The target was a CENP-V/GFA domain-containing protein from Alphaproteobacteria.

Target sequence: MSEDKKIKAGSCLCGAVKFEVAGPLREIIMCHCTMCQKSSGHHFAATAANTTDLHVSDSGSLKWFKSSEYAERGFCSSCGSSLFWRMHGRDTTSILMGSFDEDIKLPVSSHVFMGERKSYYTPDASIIGHDTYPKGS

Starting nanobody, numbered sequentially: EVQLQESGGGLVQAGGSLRLSCAASGRSISDYAMGWFRQAPGKEREFVAEILASDGRTYYADSVKGRFTISRDNAKNTVYLQMNSLKPEDTAVYYCAAIDEYFPEKYYWGQGTQVTVSS

This is the structural model for those sequences.
């Protein structure tokens, strides 16, 4: 309720890409896949918003890397920060949790692609993990 | 691994209808966004339709909106593409895909089924 009404703001490290999001956010998914590892340097956590609720301002620094045939990862070309993920054909955009300016109070719903996790870290065992596929089974 | 096998392709007259099926094994489709893609000779594979696992929301390419309908039957582990009002430009190999709904960098593809629409 009140969290859905609040404007939630974020940016890249250098501030060249800024965003605001209004409306509901999906619960956090933690992704351990190889692409997420390489794009972030670890693994990453993401929420999602309706694309029409996400408002980005930049001066040409936001770039999109085509990470698969139908998916793109948004990053700041000035500082390298990973910010967004989207799939062609959908009306939602994923937002990496580290890009928000404030602590966003959303639960983590699951870990995905745990079978690709590296051994140097151990995720919170109280959160449901999937070896490959997202929660839904 | 999820494994996908398409069926129902063939030759059909323009204006006709065809229903494609995609049977899955190895994993339940209830955990995947399921999609249909197509590739005409000499062209890139293009998106046709998708149905989400989380809420059943569907998305369509502009070229097929109003004519094609994607659906899923999780109990039969099968996805369908109903194709109506077919046009010669719909001629292509049609591929079923299982897609991670949240991080679709990995696609699991079927073998494809040929659809040919004659004028």

All structures and binding effects described here were computed rather than measured.

## Mutant 1: Ser30→Leu/Glu50→Asp/Tyr107→Asn

One residue was replaced in each of the nanobody's CDR loops. The starting design could not be placed reliably on the target, so the original contacts were unknown. The combination was predicted to be damaging. Its placement was equally uncertain, leaving no structural explanation.

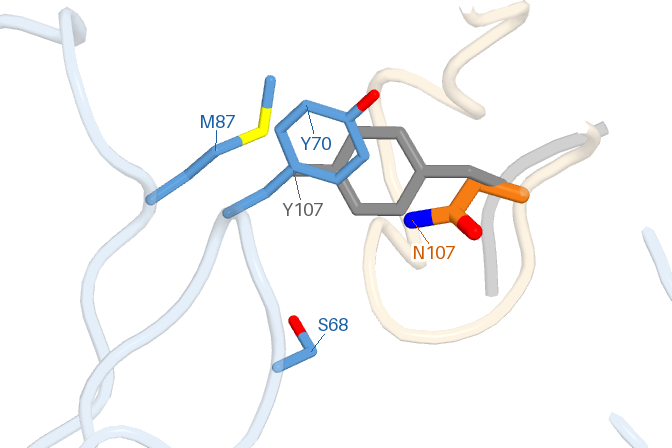
Tyr107→Asn with target Ser68, Tyr70 and Met87; close-ups show old side chains in gray, new ones in orange and target residues in blue. The close-ups each come from a single predicted structure, whose polar contacts are dashed; the text follows the consensus of the predictions, so the two can differ.

## Mutant 2: Tyr32→Phe/Tyr102→Lys/Tyr108→Phe

Three tyrosines of the starting design, one in CDR1 and two in CDR3, were replaced, again without known partners. The calculation disfavored this mutant. No dependable binding mode emerged to show whether the lost hydroxyls or the added charge mattered.

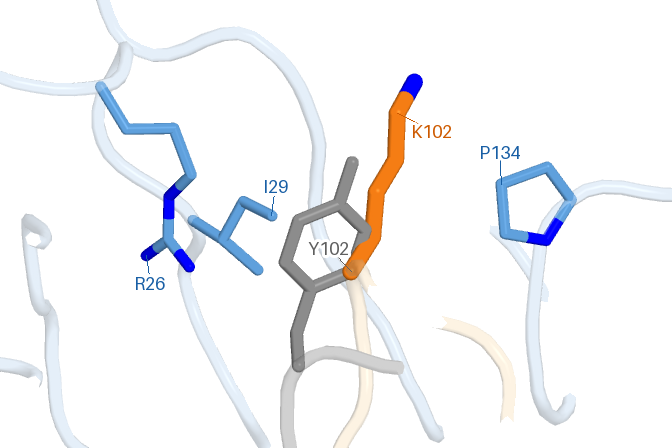
Tyr102→Lys with target Arg26, Ile29 and Pro134.

## Mutant 3: Ala53→Ser/Asp55→Asn/Lys106→Arg

Two CDR2 substitutions and one in CDR3 were made at starting positions whose contacts were likewise undefined. The result was expected to be a stronger binder and became the best design so far. A credible complex now appeared, with Arg106 forming a salt bridge to Glu116 in a target helix. Ser53 and Asn55 had no persistent partners, so the far-reaching arginine was a plausible contributor, although its effect was not isolated.

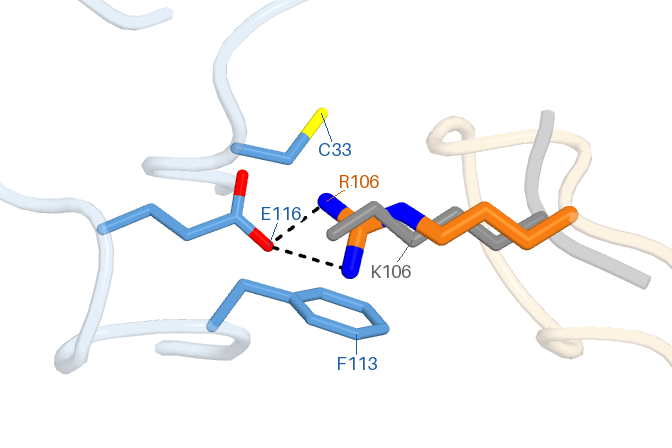
Lys106→Arg with target Cys33, Phe113 and Glu116.

## Mutant 4: Pro104→Ser

Pro104, in CDR3, made no lasting contact with the target. Replacing it was predicted to strengthen binding greatly, and the substitution was carried forward. Ser104 rested against target Cys33 and Phe113, while nanobody Tyr107 gained packing on target Ser68. Proline restricts the backbone and lacks an amide hydrogen, so its removal may have let the loop settle onto the surface.

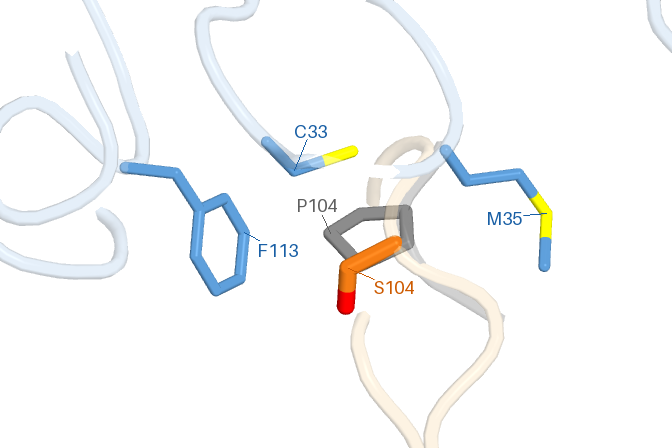
Pro104→Ser with target Cys33, Met35 and Phe113.

## Mutant 5: Ser30→Leu/Glu50→Ala/Tyr107→Arg

In the best design so far, Ser30 grazed target Lys135, and Glu50 formed a salt bridge with target Arg90. Tyr107 lay against target Ser68, Tyr70 and Met87, hydrogen-bonding to the serine. The substitutions were computed to be highly unfavorable. Leu30 and Ala50 had no stable partners, Arg107 retained only target Tyr70, and framework contacts from Phe37, Arg45 and Phe47 disappeared. Losing both a charge pair and a well-seated aromatic ring probably outweighed the contacts gained elsewhere.

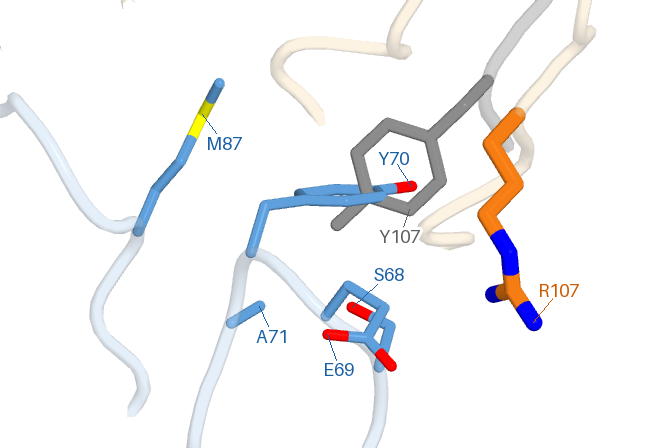
Tyr107→Arg with target Ser68, Glu69, Tyr70, Ala71 and Met87.

## Mutant 6: Tyr32→Asn/Tyr102→Arg

Both tyrosines touched target Tyr133, and Tyr102 also covered target Ile29, Val112 and Pro134. A much weaker binder was expected from this pair. The mutant could no longer be positioned with confidence. Polar and charged replacements may have been poorly suited to this largely nonpolar patch, but their effects could not be separated.

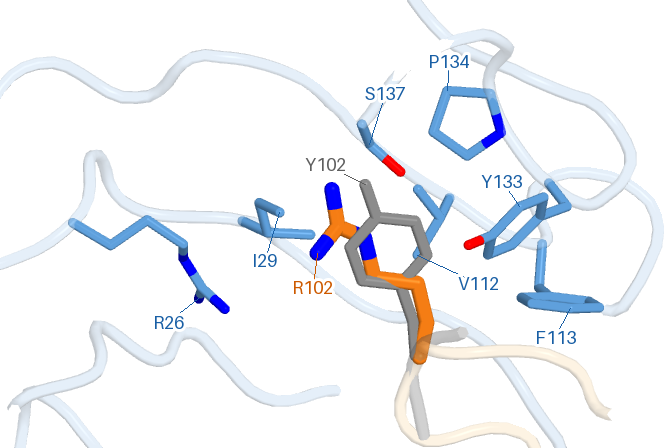
Tyr102→Arg with target Arg26, Ile29, Val112, Phe113, Tyr133, Pro134 and Ser137.

## Mutant 7: Leu52→Tyr/Phe103→Trp

Leu52, in CDR2, only brushed target Arg90. Phe103, in CDR3, sat among target Ile29, Cys31, Cys36, Phe44, Trp85 and Ser94, with its backbone hydrogen-bonded to target Arg73. Enlarging both residues was predicted to weaken binding.

Trp103 nevertheless reached further, adding target Arg26, Ala46 and Val112 and a hydrogen bond to Ser94, while Tyr52 engaged target Tyr70 and the Met87–Gly89 stretch. The nanobody shifted, however, and framework contacts with target Tyr70 and Gly89 were lost. The added bulk may have bought local contacts at the expense of overall fit.

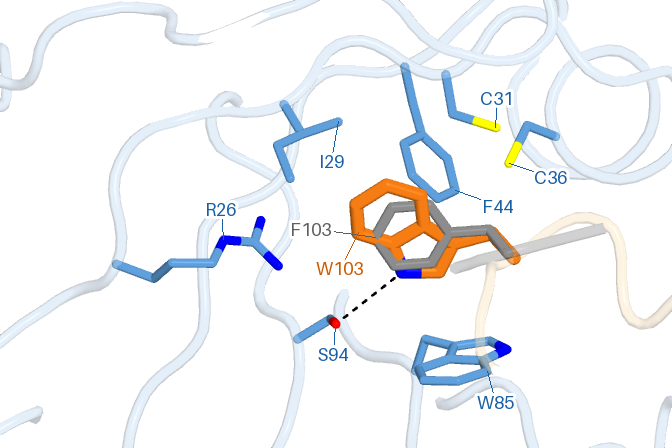
Phe103→Trp with target Arg26, Ile29, Cys31, Cys36, Phe44, Trp85 and Ser94.

## Mutant 8: Ser54→Gly/Tyr59→Ser

Within CDR2, Ser54 had no consistent partner, whereas Tyr59 lay along the target's Gly89–Asp91 loop. Shrinking both was strongly disfavored by the calculation. Neither new residue held on to the target, and nanobody Arg45, Phe47 and Glu101 also lost contacts. The missing tyrosine was the likelier cause, since serine keeps a hydroxyl but offers neither the reach nor the flat surface of the ring.

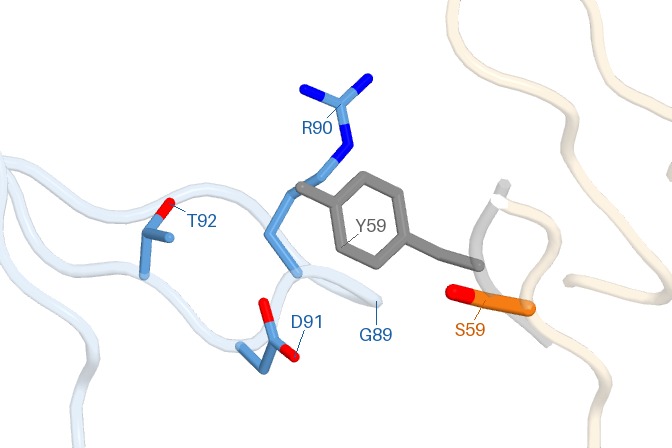
Tyr59→Ser with target Gly89, Arg90, Asp91 and Thr92.

## Mutant 9: Ser53→Ala/Asp100→Phe/Ser104→Gly

Ser53 lightly touched target Lys135. In CDR3, Asp100 and Ser104 both met target Phe113, with Ser104 also against target Cys33. The calculation rated these substitutions as very damaging. Phe100 added target Thr132 and Tyr133, but Ala53 had no steady partner, Gly104 made only glancing contacts, and nanobody Tyr102 left target Pro134. Glycine may have removed useful packing and loosened the loop, though the other substitutions could have contributed.

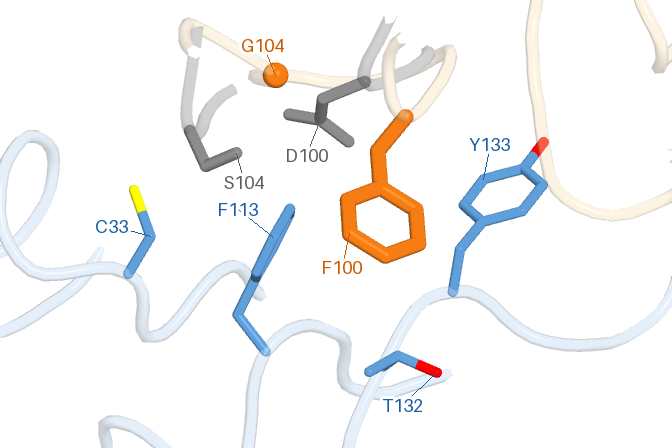
Asp100→Phe/Ser104→Gly with target Cys33, Phe113, Thr132 and Tyr133.

## Mutant 10: Phe103→Leu/Ser104→Phe/Glu105→Tyr

Three consecutive CDR3 residues were replaced. Phe103 occupied its hydrophobic pocket, and Ser104 adjoined target Cys33 and Phe113. Glu105 packed against target Met35 and Ala71, hydrogen-bonded to target Ser67, Ser68 and Trp85, and formed a salt bridge with target Arg73. Binding was predicted to weaken sharply, and no trustworthy complex was obtained. Tyrosine could hardly reproduce the carboxylate's polar network, although the altered neighbors may have been just as disruptive.

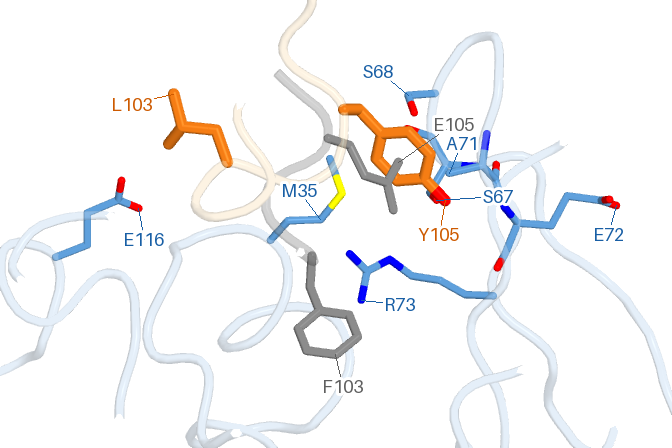
Phe103→Leu/Glu105→Tyr overlaid on the earlier design's pose, with target Met35, Ser67, Ser68, Ala71, Glu72, Arg73 and Glu116.

## Mutant 11: Ser53→Pro/Asp100→Lys/Tyr102→Phe

Here Ser53 skimmed target Lys135, Asp100 met target Phe113, and Tyr102 lay on the patch around target Ile29 and Tyr133. This mutant was expected to be a far weaker binder. Its position on the target was unresolved, so the stiffened CDR2 backbone, the reversed charge and the missing hydroxyl all remained possible causes.

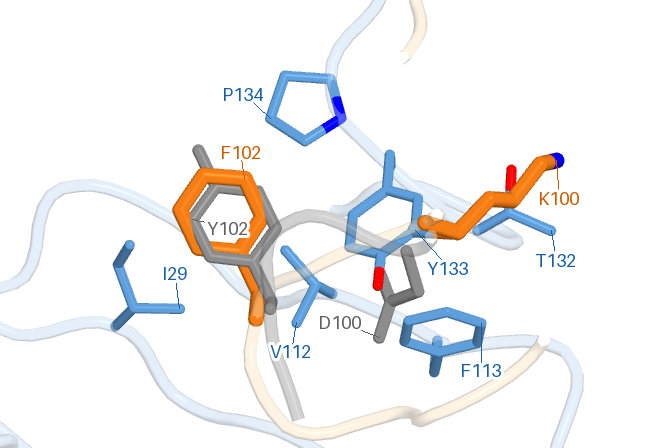
Asp100→Lys/Tyr102→Phe with target Ile29, Val112, Phe113, Thr132, Tyr133 and Pro134.

## Mutant 12: Arg57→Leu/Tyr59→Asp/Tyr102→Trp

Arg57 formed a salt bridge with target Asp91, Tyr59 covered the same loop, and Tyr102 contacted target Ile29, Val112, Tyr133 and Pro134. The three substitutions were computed to be markedly unfavorable. Trp102 kept those partners and added target Phe113, but Leu57 scarcely reached target Gly89 and Asp59 disengaged. The nanobody moved, and its Glu101 replaced Glu50 as the salt-bridge partner of target Arg90. The loss of CDR2's hold on the loop was the most plausible explanation.

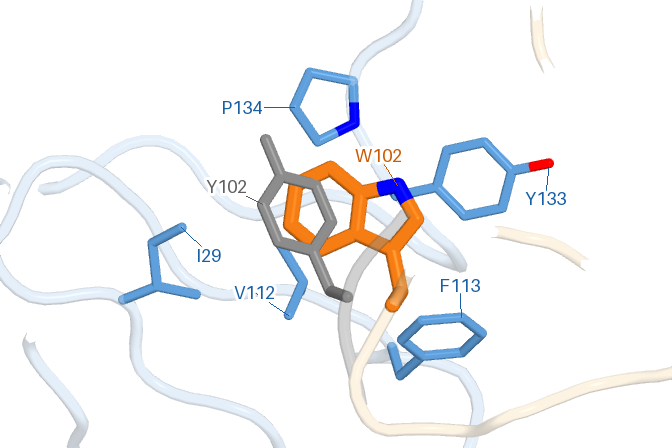
Tyr102→Trp with target Ile29, Val112, Phe113, Tyr133 and Pro134.

## Mutant 13: Arg57→Lys/Tyr102→Ile

Arg57, paired with target Asp91, was changed together with Tyr102, which lay on target Ile29, Val112, Tyr133 and Pro134. The pair was predicted to be advantageous, and this mutant became the best design so far.

Lys57 preserved the salt bridge, while Ile102 packed against target Ile29, Trp85 and Tyr133. Nanobody Ser30 gained a backbone hydrogen bond with target Gly136, and Asp31 and Glu101 met target Lys135 and Tyr133, respectively. A compact hydrophobic side chain may have allowed the target's C-terminal segment to approach more closely, though neither substitution was tested alone.

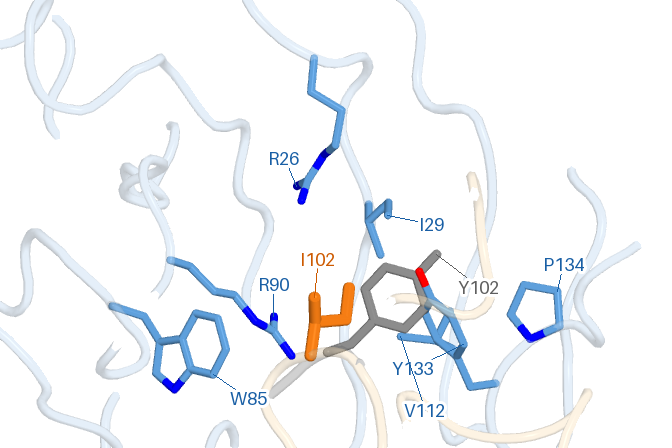
Tyr102→Ile with target Arg26, Ile29, Trp85, Arg90, Val112, Tyr133 and Pro134.

## Mutant 14: Phe103→Leu

Phe103 was now enclosed by target Cys31, Cys36, Phe44, Ala46, Trp85 and Ser94. Leucine alone at this position was predicted to be severely damaging. It retained the backbone hydrogen bond to target Arg73 but no longer reached target Ala46 or Ser94, and nanobody Ser30 lost its bond to target Gly136. Hydrophobicity was apparently insufficient: leucine probably underfilled a pocket better matched by a flat phenyl ring.

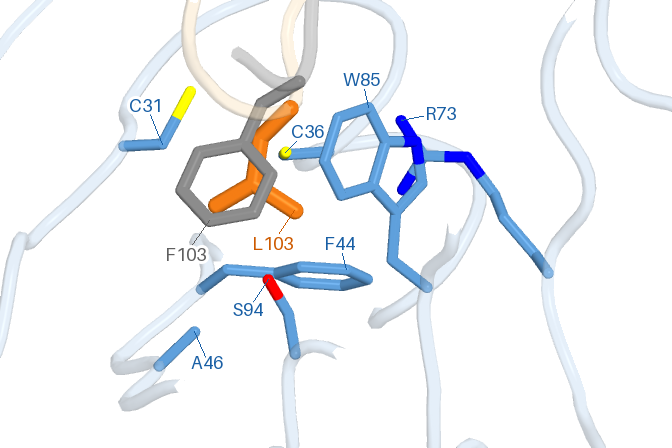
Phe103→Leu with target Cys31, Cys36, Phe44, Ala46, Arg73, Trp85 and Ser94.

## Mutant 15: Ser104→Asn

Ser104 still rested on target Cys33 and Phe113. Asparagine was predicted to be tolerated, with essentially no change, and serine was retained. Asn104 kept both partners, although nanobody Asp31 lost contact with target Lys135. The position seemed to accept a modest polar side chain without requiring serine's hydroxyl.

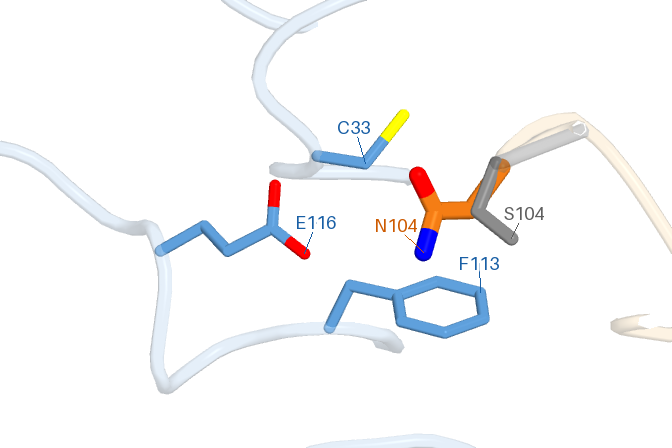
Ser104→Asn with target Cys33, Phe113 and Glu116.

## Mutant 16: Asp100→Phe

Asp100, which packed against target Phe113, was now replaced on its own. The calculation disfavored the substitution. Phe100 touched both target Phe113 and Tyr133, while framework Phe47 lost target Gly89. These contacts did not clearly explain the result, but placing a ring beside the target's aromatic residues brought no predicted benefit.

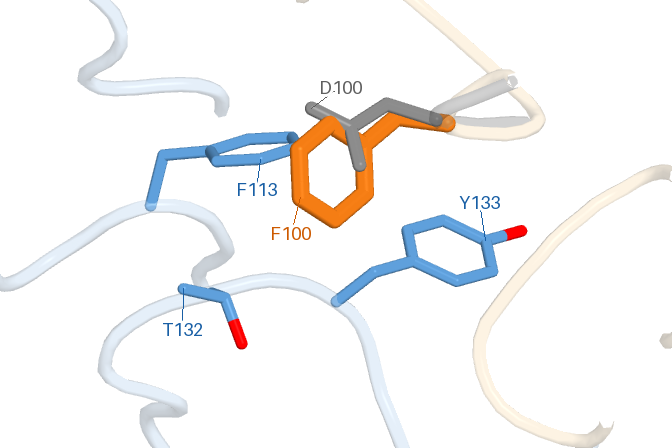
Asp100→Phe with target Phe113, Thr132 and Tyr133.

## Mutant 17: Tyr59→Asp

Tyr59 packed along target Gly89, Arg90 and Asp91 and hydrogen-bonded to Asp91. With aspartate in its place, the nanobody was expected to be a much weaker binder. Asp59 made no sustained contact, and the nanobody shifted. Its Glu50 and Ile99 moved onto target Tyr70, but Arg45 lost target Glu69 and Tyr70, and Ser30 lost target Gly136. Repulsion from target Asp91 was possible, although the similar outcome of the serine-bearing mutant 8 pointed to the missing ring.

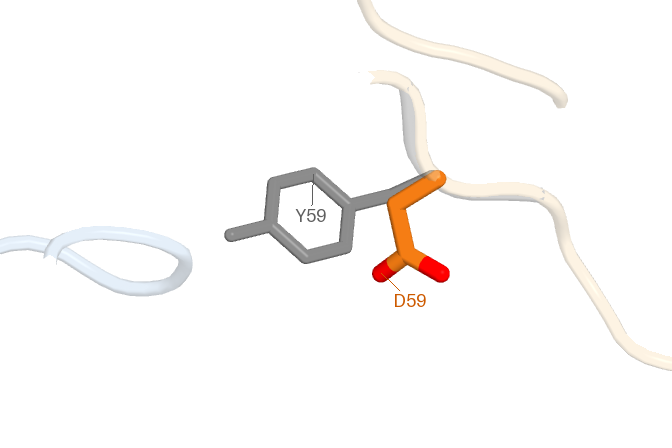
Tyr59→Asp with the previous nanobody overlaid on the new pose and no target residue near enough to be drawn.

## The resulting design

Mutant 13 was the best design overall and was predicted to bind far more strongly than the starting nanobody, with a confidently modelled interface. It carried Ala53→Ser/Asp55→Asn/Arg57→Lys/Tyr102→Ile/Pro104→Ser/Lys106→Arg.

Final sequence: EVQLQESGGGLVQAGGSLRLSCAASGRSISDYAMGWFRQAPGKEREFVAEILSSNGKTYYADSVKGRFTISRDNAKNTVYLQMNSLKPEDTAVYYCAAIDEIFSERYYWGQGTQVTVSS

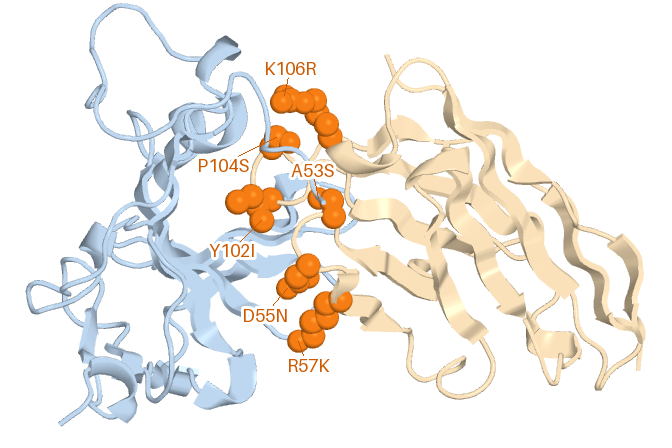
The final complex, with the target in pale blue, the nanobody in pale orange and side chains differing from the start as orange spheres.

The predictions favored an interface centered on CDR3. Phenylalanine at 103 best suited the pocket around target Cys31, Cys36, Phe44 and Trp85, flanked by a compact hydrophobic residue at 102 and serine or asparagine at 104. Glu105 supplied a polar network around target Arg73, Arg106 paired with target Glu116, and Tyr107 lay against target Ser68, Tyr70 and Met87, although these three positions were varied only in combinations.

In CDR2, the calculations favored tyrosine at 59 against the target's Gly89–Asp91 loop, supported by an acidic residue at 50 for target Arg90 and a basic one at 57 for target Asp91. Framework contacts with target Glu69, Tyr70 and Gly89 were repeatedly lost in disfavored mutants and appeared worth preserving.

The substitutions to avoid, on these predictions, were leucine at 103, proline at 104, phenylalanine at 100 and short polar residues at 59. Combinations placing a positive charge at 102 or tryptophan at 102 or 103 were also disfavored. Larger side chains often touched more of the target without improving predicted binding, so the calculations favored keeping CDR3, CDR2 and the framework seated together over adding contacts at any one site.